# A nanobody against a bacterial DUF503 domain-containing protein

The starting design was a nanobody (VHH) modelled against a helix and an adjoining strand of a bacterial DUF503 domain-containing protein. All structures and binding effects described here were computed, and none were measured.

Target sequence: MRLLVAGIRAELRITGAQSLKEKRHVVKSVISALASRDGIGVSEIDHQNLWQRSTLGVAVVASHPQRLEQLVNEVDALLHSRQALDLLSFEILYLDDDQ

Starting nanobody: QVQLQESGGGLVMTGGSLRLSCAVSGRTKNVNLYAWFRQAPGKEREFVSGMIGFNGRTYSADSVKDRFTISRDKTKNTVYLQMNSLKPEDTAVYYCAAAKIVIYDGISLPSNYDYWGQGTQVTVSS

In silico complex, binder last:
């Protein structure tokens, strides 16, 4: 039995936001969409008070390597699909058992 | 740390083909972007082709996108550059590079890559 976890740091630009309220609405919508998927946890981890930027931290958990990779791809695809934001950068850190 | 070692360079005739290999070793699980760059004498290092590790999506410079293909064998942890229809202007030292962070609007920028190989010479003769 394996615990497979990937941590994702995604840097976003919120396009067209003209207030912090508009930015937060966009970010909450994205977080809700990601969090609706089994095996995905998400939070804004930086730039909470900037109306054109957001950093999302995403945790992906699975019991099989193929499922973990699928979930990572779904996070990337969802973030790319949102017209209200640009995905600027994407970093994945895999958390393995050293034993 | 990540180590990259290129091989497969050499002399080839115009119109010929060559496949470059890049062996990737060390702490590779956090590498998310692989790329090939090249540098001809007197010119800046230029982007050739890149691949995102987690989904296989590829990017290529316009000058090579119909002729060169990047690929990866995950079991051997090796990145390849298949070069077809070679021209004298493809003569250069070819470098393998890798990055931890994918910066989507900067995939072609050498400064966004964390690890580099030593380079392998490709010479295309008439």

Numbering runs sequentially along each chain, not by an antibody scheme. CDR3 lay along the target strand, with V102 and Y104 pairing backbone to backbone with target F90 and L88. In CDR2, F54 sat between helix and strand. CDR1 hydrogen-bonded to the backbone of target I92 and Y94, and framework K74 formed a salt bridge with target E69.

Each step altered the current lead, initially this design, and was compared with it.

## CDR2 and the strand pairing

Step 1 was F54G/V102L. F54 had packed against target V72, D76, F90 and I92, while V102 paired with target F90. Predicted binding was far weaker, and no reliable pose emerged. Glycine probably left the hydrophobic patch uncovered, although V102L may also have contributed.

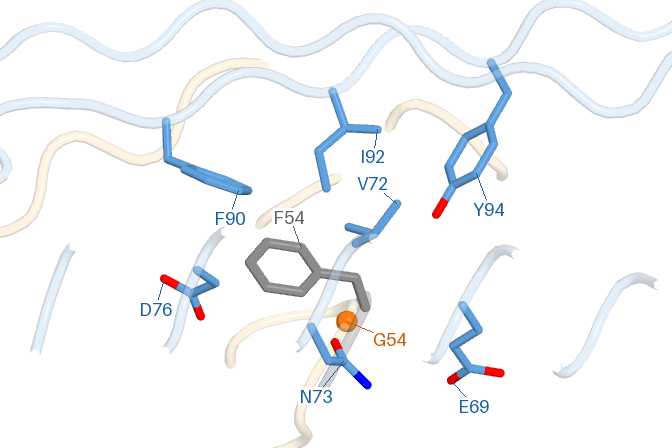
F54G is shown by target V72, D76, F90 and I92, with the old side chain gray, the new residue orange and the target blue. Dashes in these pictures mark polar contacts in a single prediction; some don't hold up in repeat predictions, and the text doesn't count them.

Step 2, K29I/N55Y/Y104N, replaced two marginal contacts along with Y104, which had hydrogen-bonded to target D76 and packed against H80, L87, S89 and F90. The variant was predicted to bind far more weakly and had no dependable placement. Asparagine is probably too small to span helix and strand as tyrosine did.

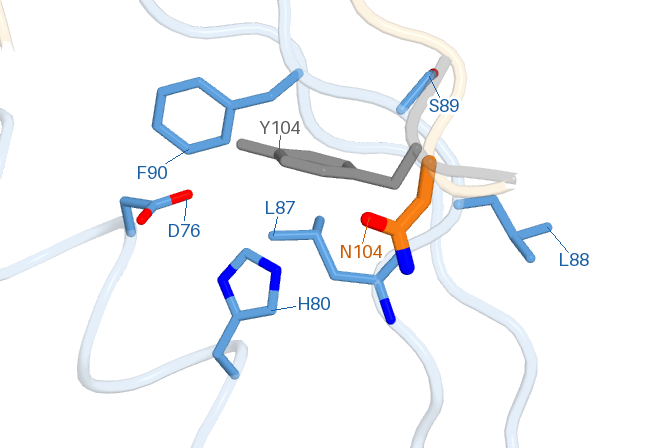
Y104N is overlaid on the earlier pose near target D76, H80 and L87.

In step 3, I101L/V102G changed the residue resting on target E91 and the one paired with target F90. Predicted binding became much weaker, leaving the pose uncertain. Backbone bonds need no particular side chain, but β-branched residues favor an extended strand, so losing them may have loosened CDR3.

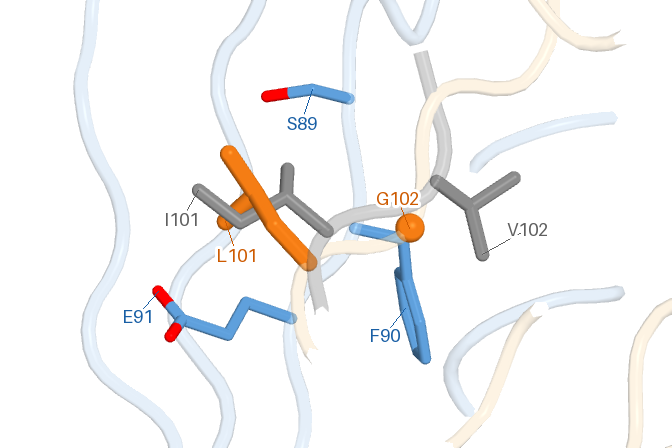
I101L/V102G is overlaid on the earlier pose along target S89, F90 and E91.

## CDR1 and CDR3 along the strand

Step 4 introduced N30I/I103L. N30 had packed on target L93 and hydrogen-bonded to the backbone of Y94, whereas I103 only grazed target L88 and S89. Predicted binding was essentially unchanged. I30 kept the packing without the hydrogen bond, suggesting that bond mattered little, and L103 stayed marginal. Neither substitution was kept.

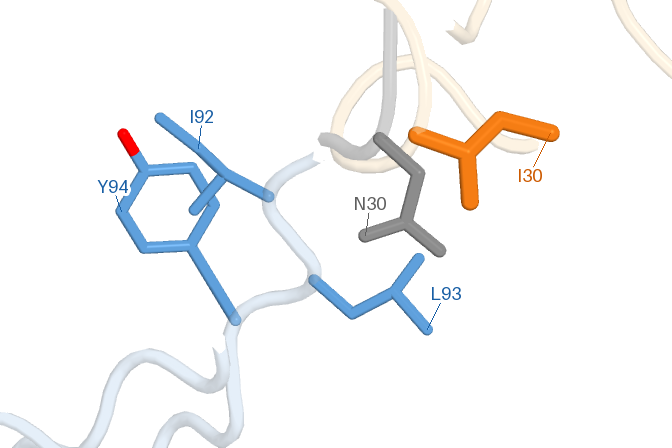
N30I is shown beside target I92, L93 and Y94.

Step 5 was K29F/N30G/I101S. K29 had brushed target Y94 and D96, N30 had held L93 and Y94, and I101 had rested on E91. The variant was predicted to bind about as tightly as the current lead, which stayed. F29 packed against target L4, P65, L68 and Y94, and S101 added a hydrogen bond to the target I92 backbone. These gains may have offset the contacts lost by G30, N32 and F54.

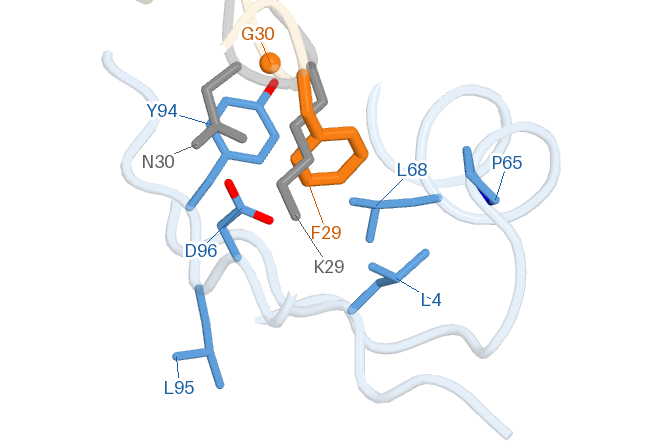
K29F/N30G is shown near target L4, P65, L68 and Y94, with the old binder overlaid on the new pose.

Step 6, N55G/I101V/I103L, altered slight contacts with target N73, D76, L88 and S89, plus the packing on E91. Predicted binding was far weaker, with no trustworthy pose. I103L had been tolerated earlier, which points toward N55G or I101V, but the contacts did not explain so large an effect.

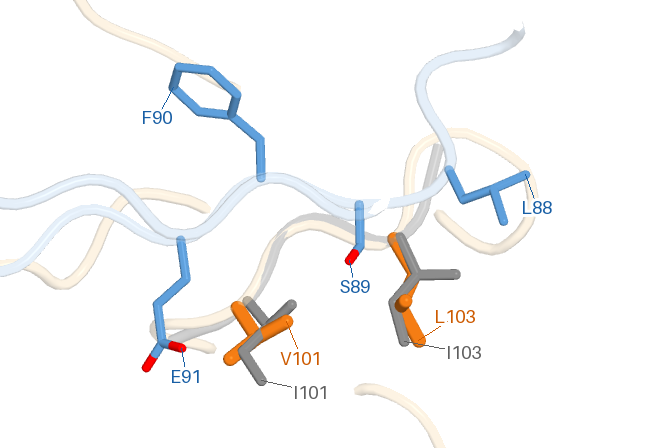
I101V/I103L is overlaid on the earlier pose along target L88 to E91.

Step 7 combined N32H/K100R/I103M. N32 had packed on target I92 and hydrogen-bonded to its backbone, while K100 and I103 hardly reached the strand. Predicted binding was stronger, and this became the current lead. H32 packed on target I92 and Y94, and M103 on S89, though R100 remained peripheral. Elsewhere, N55 gained a hydrogen bond to target D76 and R57 reached H80. Broader coverage probably helped, but no single substitution could be credited.

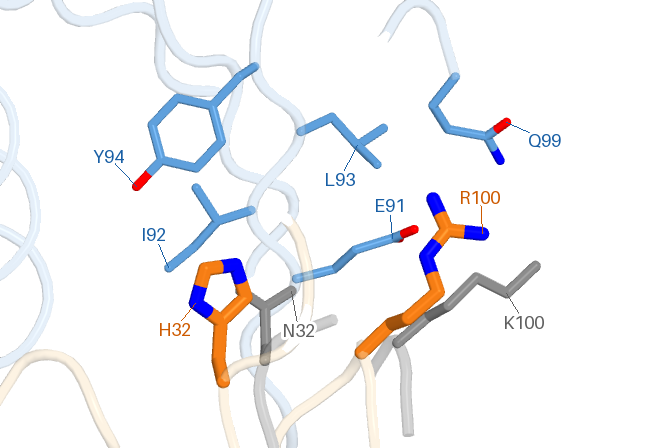
N32H/K100R is shown beside target E91, I92, L93 and Y94.

## The helix face and its flanks

Step 8, N30K/F54W/V102S, changed a glancing CDR1 contact, the ring against target V72 and F90, and the valine paired with F90. The design was predicted to bind much more weakly, and its position was unresolved. Tryptophan may have crowded the patch, or serine may have supported the strand poorly.

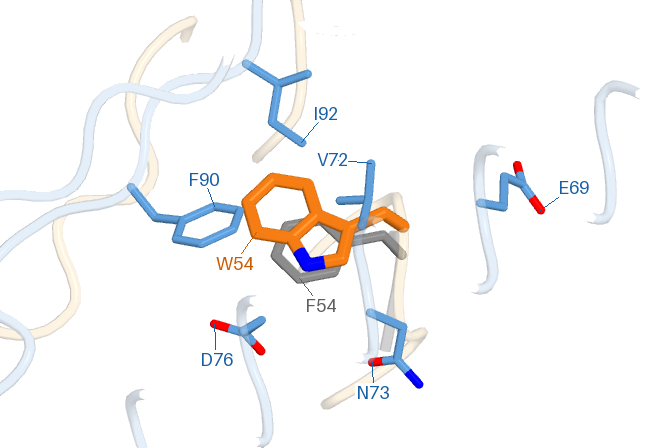
F54W is shown near target V72, D76, F90 and I92.

Step 9 was K29F/I101T/D105G. K29 now packed on target Y94 and formed a salt bridge with D96, I101 lay on target E91, and D105 skimmed target L88. Predicted binding was weaker. F29 and T101 kept their packing, but the salt bridge disappeared, R57 left target H80 and Y104 left target F90. Glycine may have made the neighboring Y104 less steady.

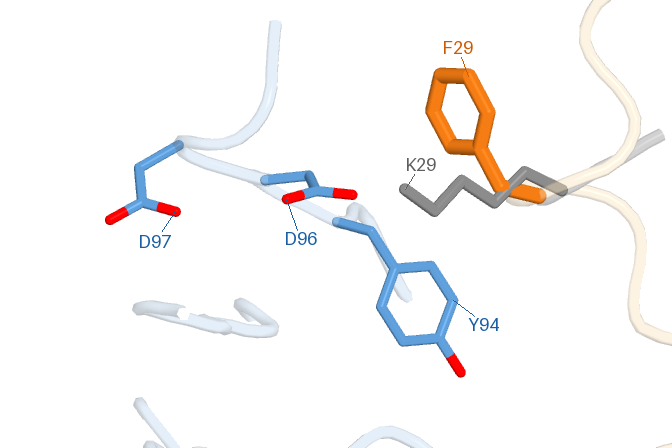
K29F is shown near target Y94, D96 and D97.

In step 10, N30R/H32F/F54I replaced the marginal N30, the histidine on target I92 and Y94, and the phenylalanine between helix and strand. Much weaker binding was predicted, without a credible pose. Isoleucine is hydrophobic but lacks a flat ring, so shape may matter at position 54, although the CDR1 changes confound that reading.

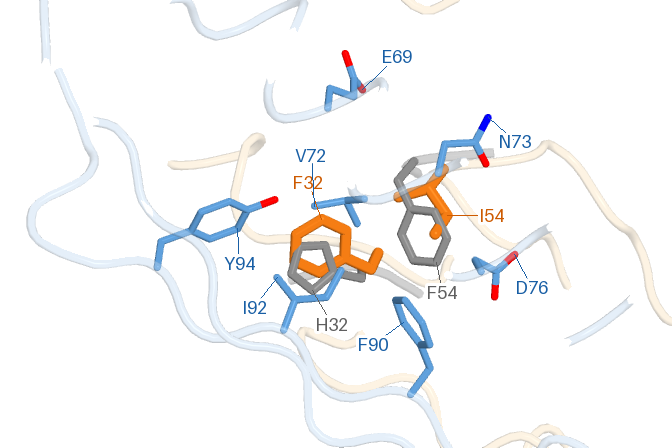
F54I and H32F are shown near target V72, F90, I92 and Y94.

Step 11 tried N55H/D105K, where N55 had hydrogen-bonded to target D76 and D105 had just reached target L88. The variant was predicted to bind far more weakly and found no reliable pose. Histidine may have fitted poorly against the helix, and lysine would offer little to a leucine.

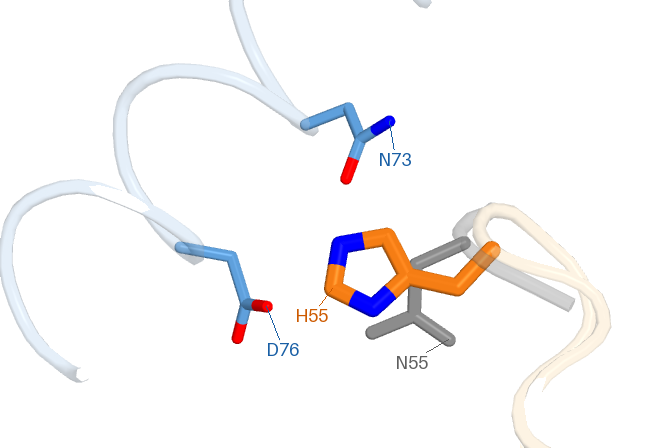
N55H is overlaid on the earlier pose beside target N73 and D76.

Step 12 was R27M/F54Y/N55V. R27 had no lasting contact, F54 covered the hydrophobic patch, and N55 bonded to target D76. Predicted binding was weaker. Y54 preserved the packing and hydrogen-bonded to target N73 and D76, while V55 packed on N73 and R57 lost target H80. The added bonds apparently did not compensate for the other changes.

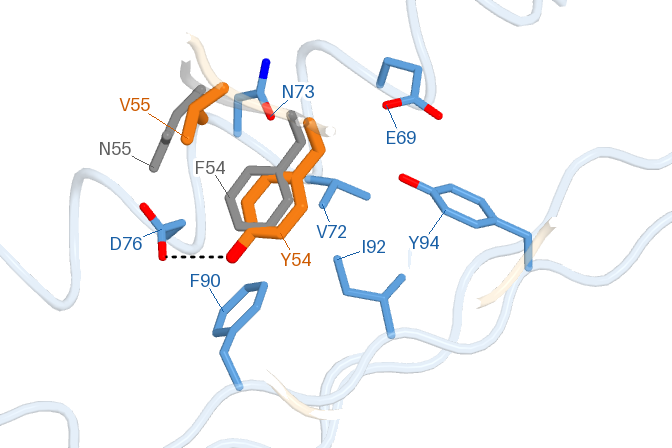
F54Y/N55V is shown near target V72, N73, D76 and F90.

Step 13, K29F/N30Y/H32E, reworked CDR1, where K29 had held target Y94 and D96, N30 had grazed the strand, and H32 had covered target I92 and Y94. The result was weaker predicted binding. F29 kept only the packing, Y30 made no steady contact, and E32 touched target I92 and hydrogen-bonded to Y94. Trading a positive charge for a negative one may have been costly near the target's acidic tail.

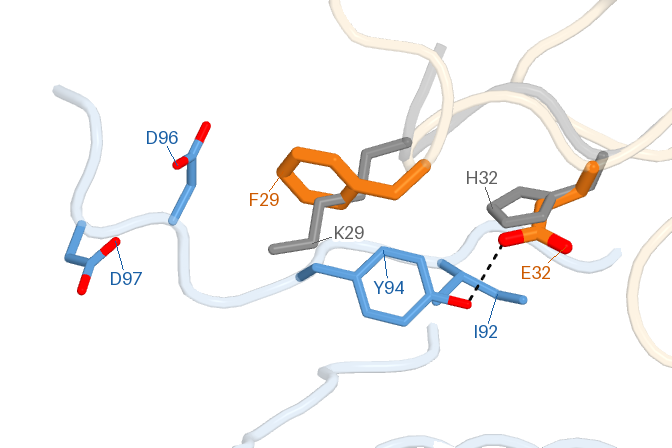
K29F/H32E is shown near target I92, Y94 and D96.

## The two ends of the strand

Step 14 brought R27L/K29F/D105F. R27 had been free of the target, K29 had engaged target Y94 and D96, and D105 had only brushed target L88. The design was predicted to bind more tightly and became the current lead. F105 packed on target D86 and L88, whereas L27 made no steady contact and F29 scarcely met target Y94. Replacing a carboxylate near target D86 with a ring plausibly helped, though D105F was never tested alone.

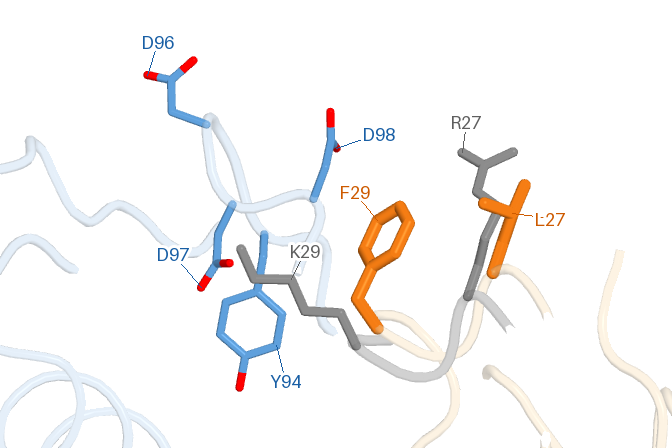
K29F/R27L is shown near target Y94, D96, D97 and D98.

Step 15 was N30L/I52V. N30 had regained its packing on target L93, and I52 had no persistent contact. Predicted binding was stronger, so both substitutions were carried forward. Neither new residue touched the target steadily, yet N55 recovered target D76, R57 recovered H80, and F105 extended to L87. The effect was probably indirect, through loop positioning.

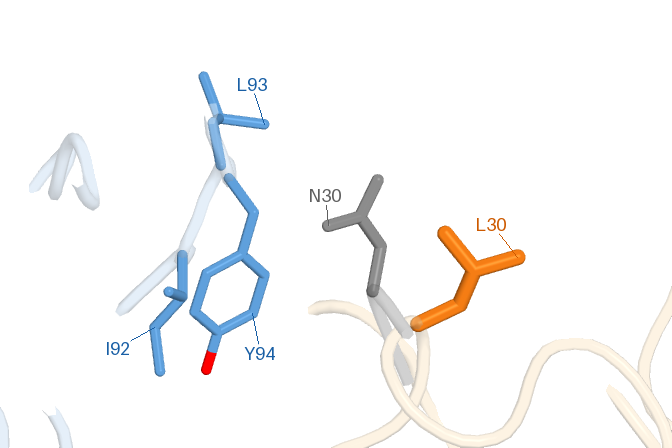
N30L is shown beside target I92, L93 and Y94.

## The aromatic contacts

Step 16, F54S/V102L/Y104K, replaced the ring on the hydrophobic patch, the valine paired with target F90, and the tyrosine contacting target D76, H80, L87 and L88. Predicted binding was far weaker, and no pose could be trusted. Removing both rings probably sacrificed much of the buried surface.

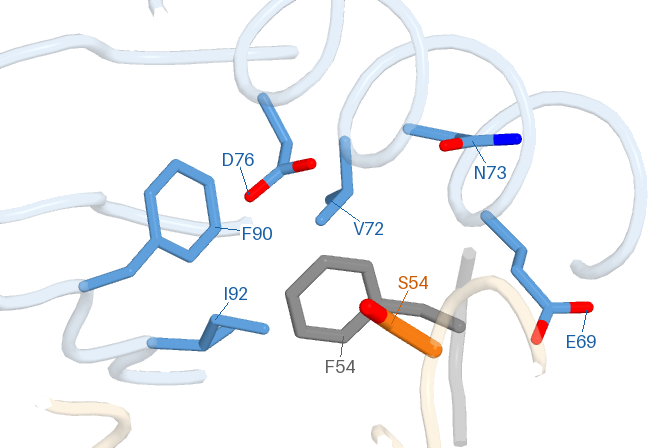
F54S is overlaid on the earlier pose near target V72, D76, F90 and I92.

In step 17, H32R/R57P/Y104W changed residues lying on target I92 and Y94, on H80, and between D76 and L87, respectively. The variant was predicted to bind much more weakly, with its placement uncertain. Tryptophan lacks the hydroxyl that probably bonded to target D76, and proline may have distorted CDR2.

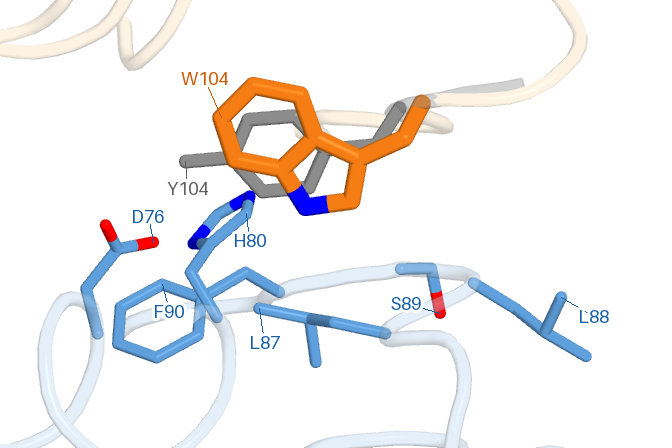
Y104W is overlaid on the earlier pose near target D76, H80 and L87.

Step 18 was H32D/M103F/Y113F. H32 had packed on target I92 and Y94, M103 had packed on target S89, and Y113 had made no steady contact. Predicted binding was weaker. D32 retained only target I92, F103 stayed on S89, and F113 remained clear of the target. Losing the ring against target Y94 may have outweighed a new salt bridge from R57 to target D76.

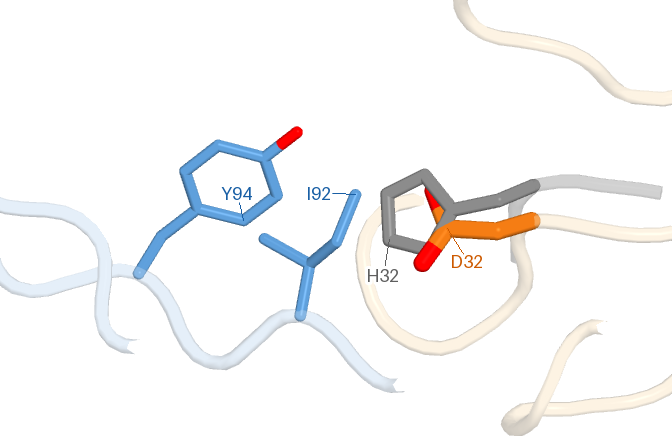
H32D is shown beside target I92 and Y94.

## What the target wants from a binder

The best design came from step 15 and carried R27L/K29F/N30L/N32H/I52V/K100R/I103M/D105F. It was predicted to bind far more tightly than the start, with a confidently modelled interface.

Final nanobody: QVQLQESGGGLVMTGGSLRLSCAVSGLTFLVHLYAWFRQAPGKEREFVSGMVGFNGRTYSADSVKDRFTISRDKTKNTVYLQMNSLKPEDTAVYYCAAARIVMYFGISLPSNYDYWGQGTQVTVSS

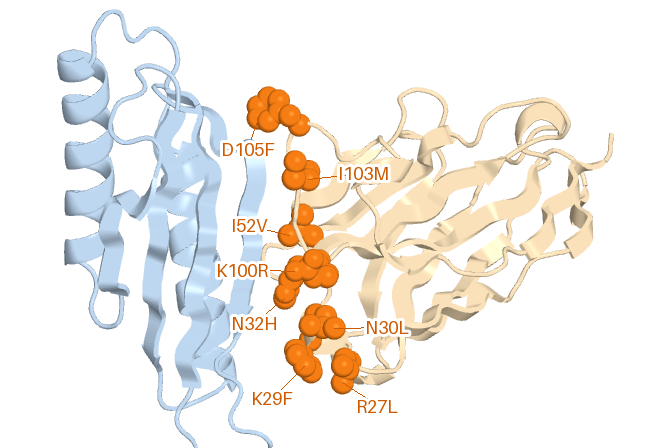
The whole final complex is shown with the target pale blue, the binder pale orange and the changed side chains as orange spheres.

The predictions favored an extended CDR3 paired with target L88 and F90, with valine at binder position 102. They also favored phenylalanine at 54 over target V72, F90 and I92, and tyrosine at 104 reaching target D76, H80 and L87. Around that core, the preferred set included H32 against target I92 and Y94, M103 on target S89, and F105 over target D86 to L88. Polar support came from N55 at target D76, and from K74 and R100 at target E69 and E91.

Replacements of F54, N55, V102 or Y104, acidic residues at 32, and glycine or lysine at 105 all accompanied weaker predicted binding and appear best avoided, while position 30 was more forgiving. Because every step combined substitutions, these preferences remain inferences.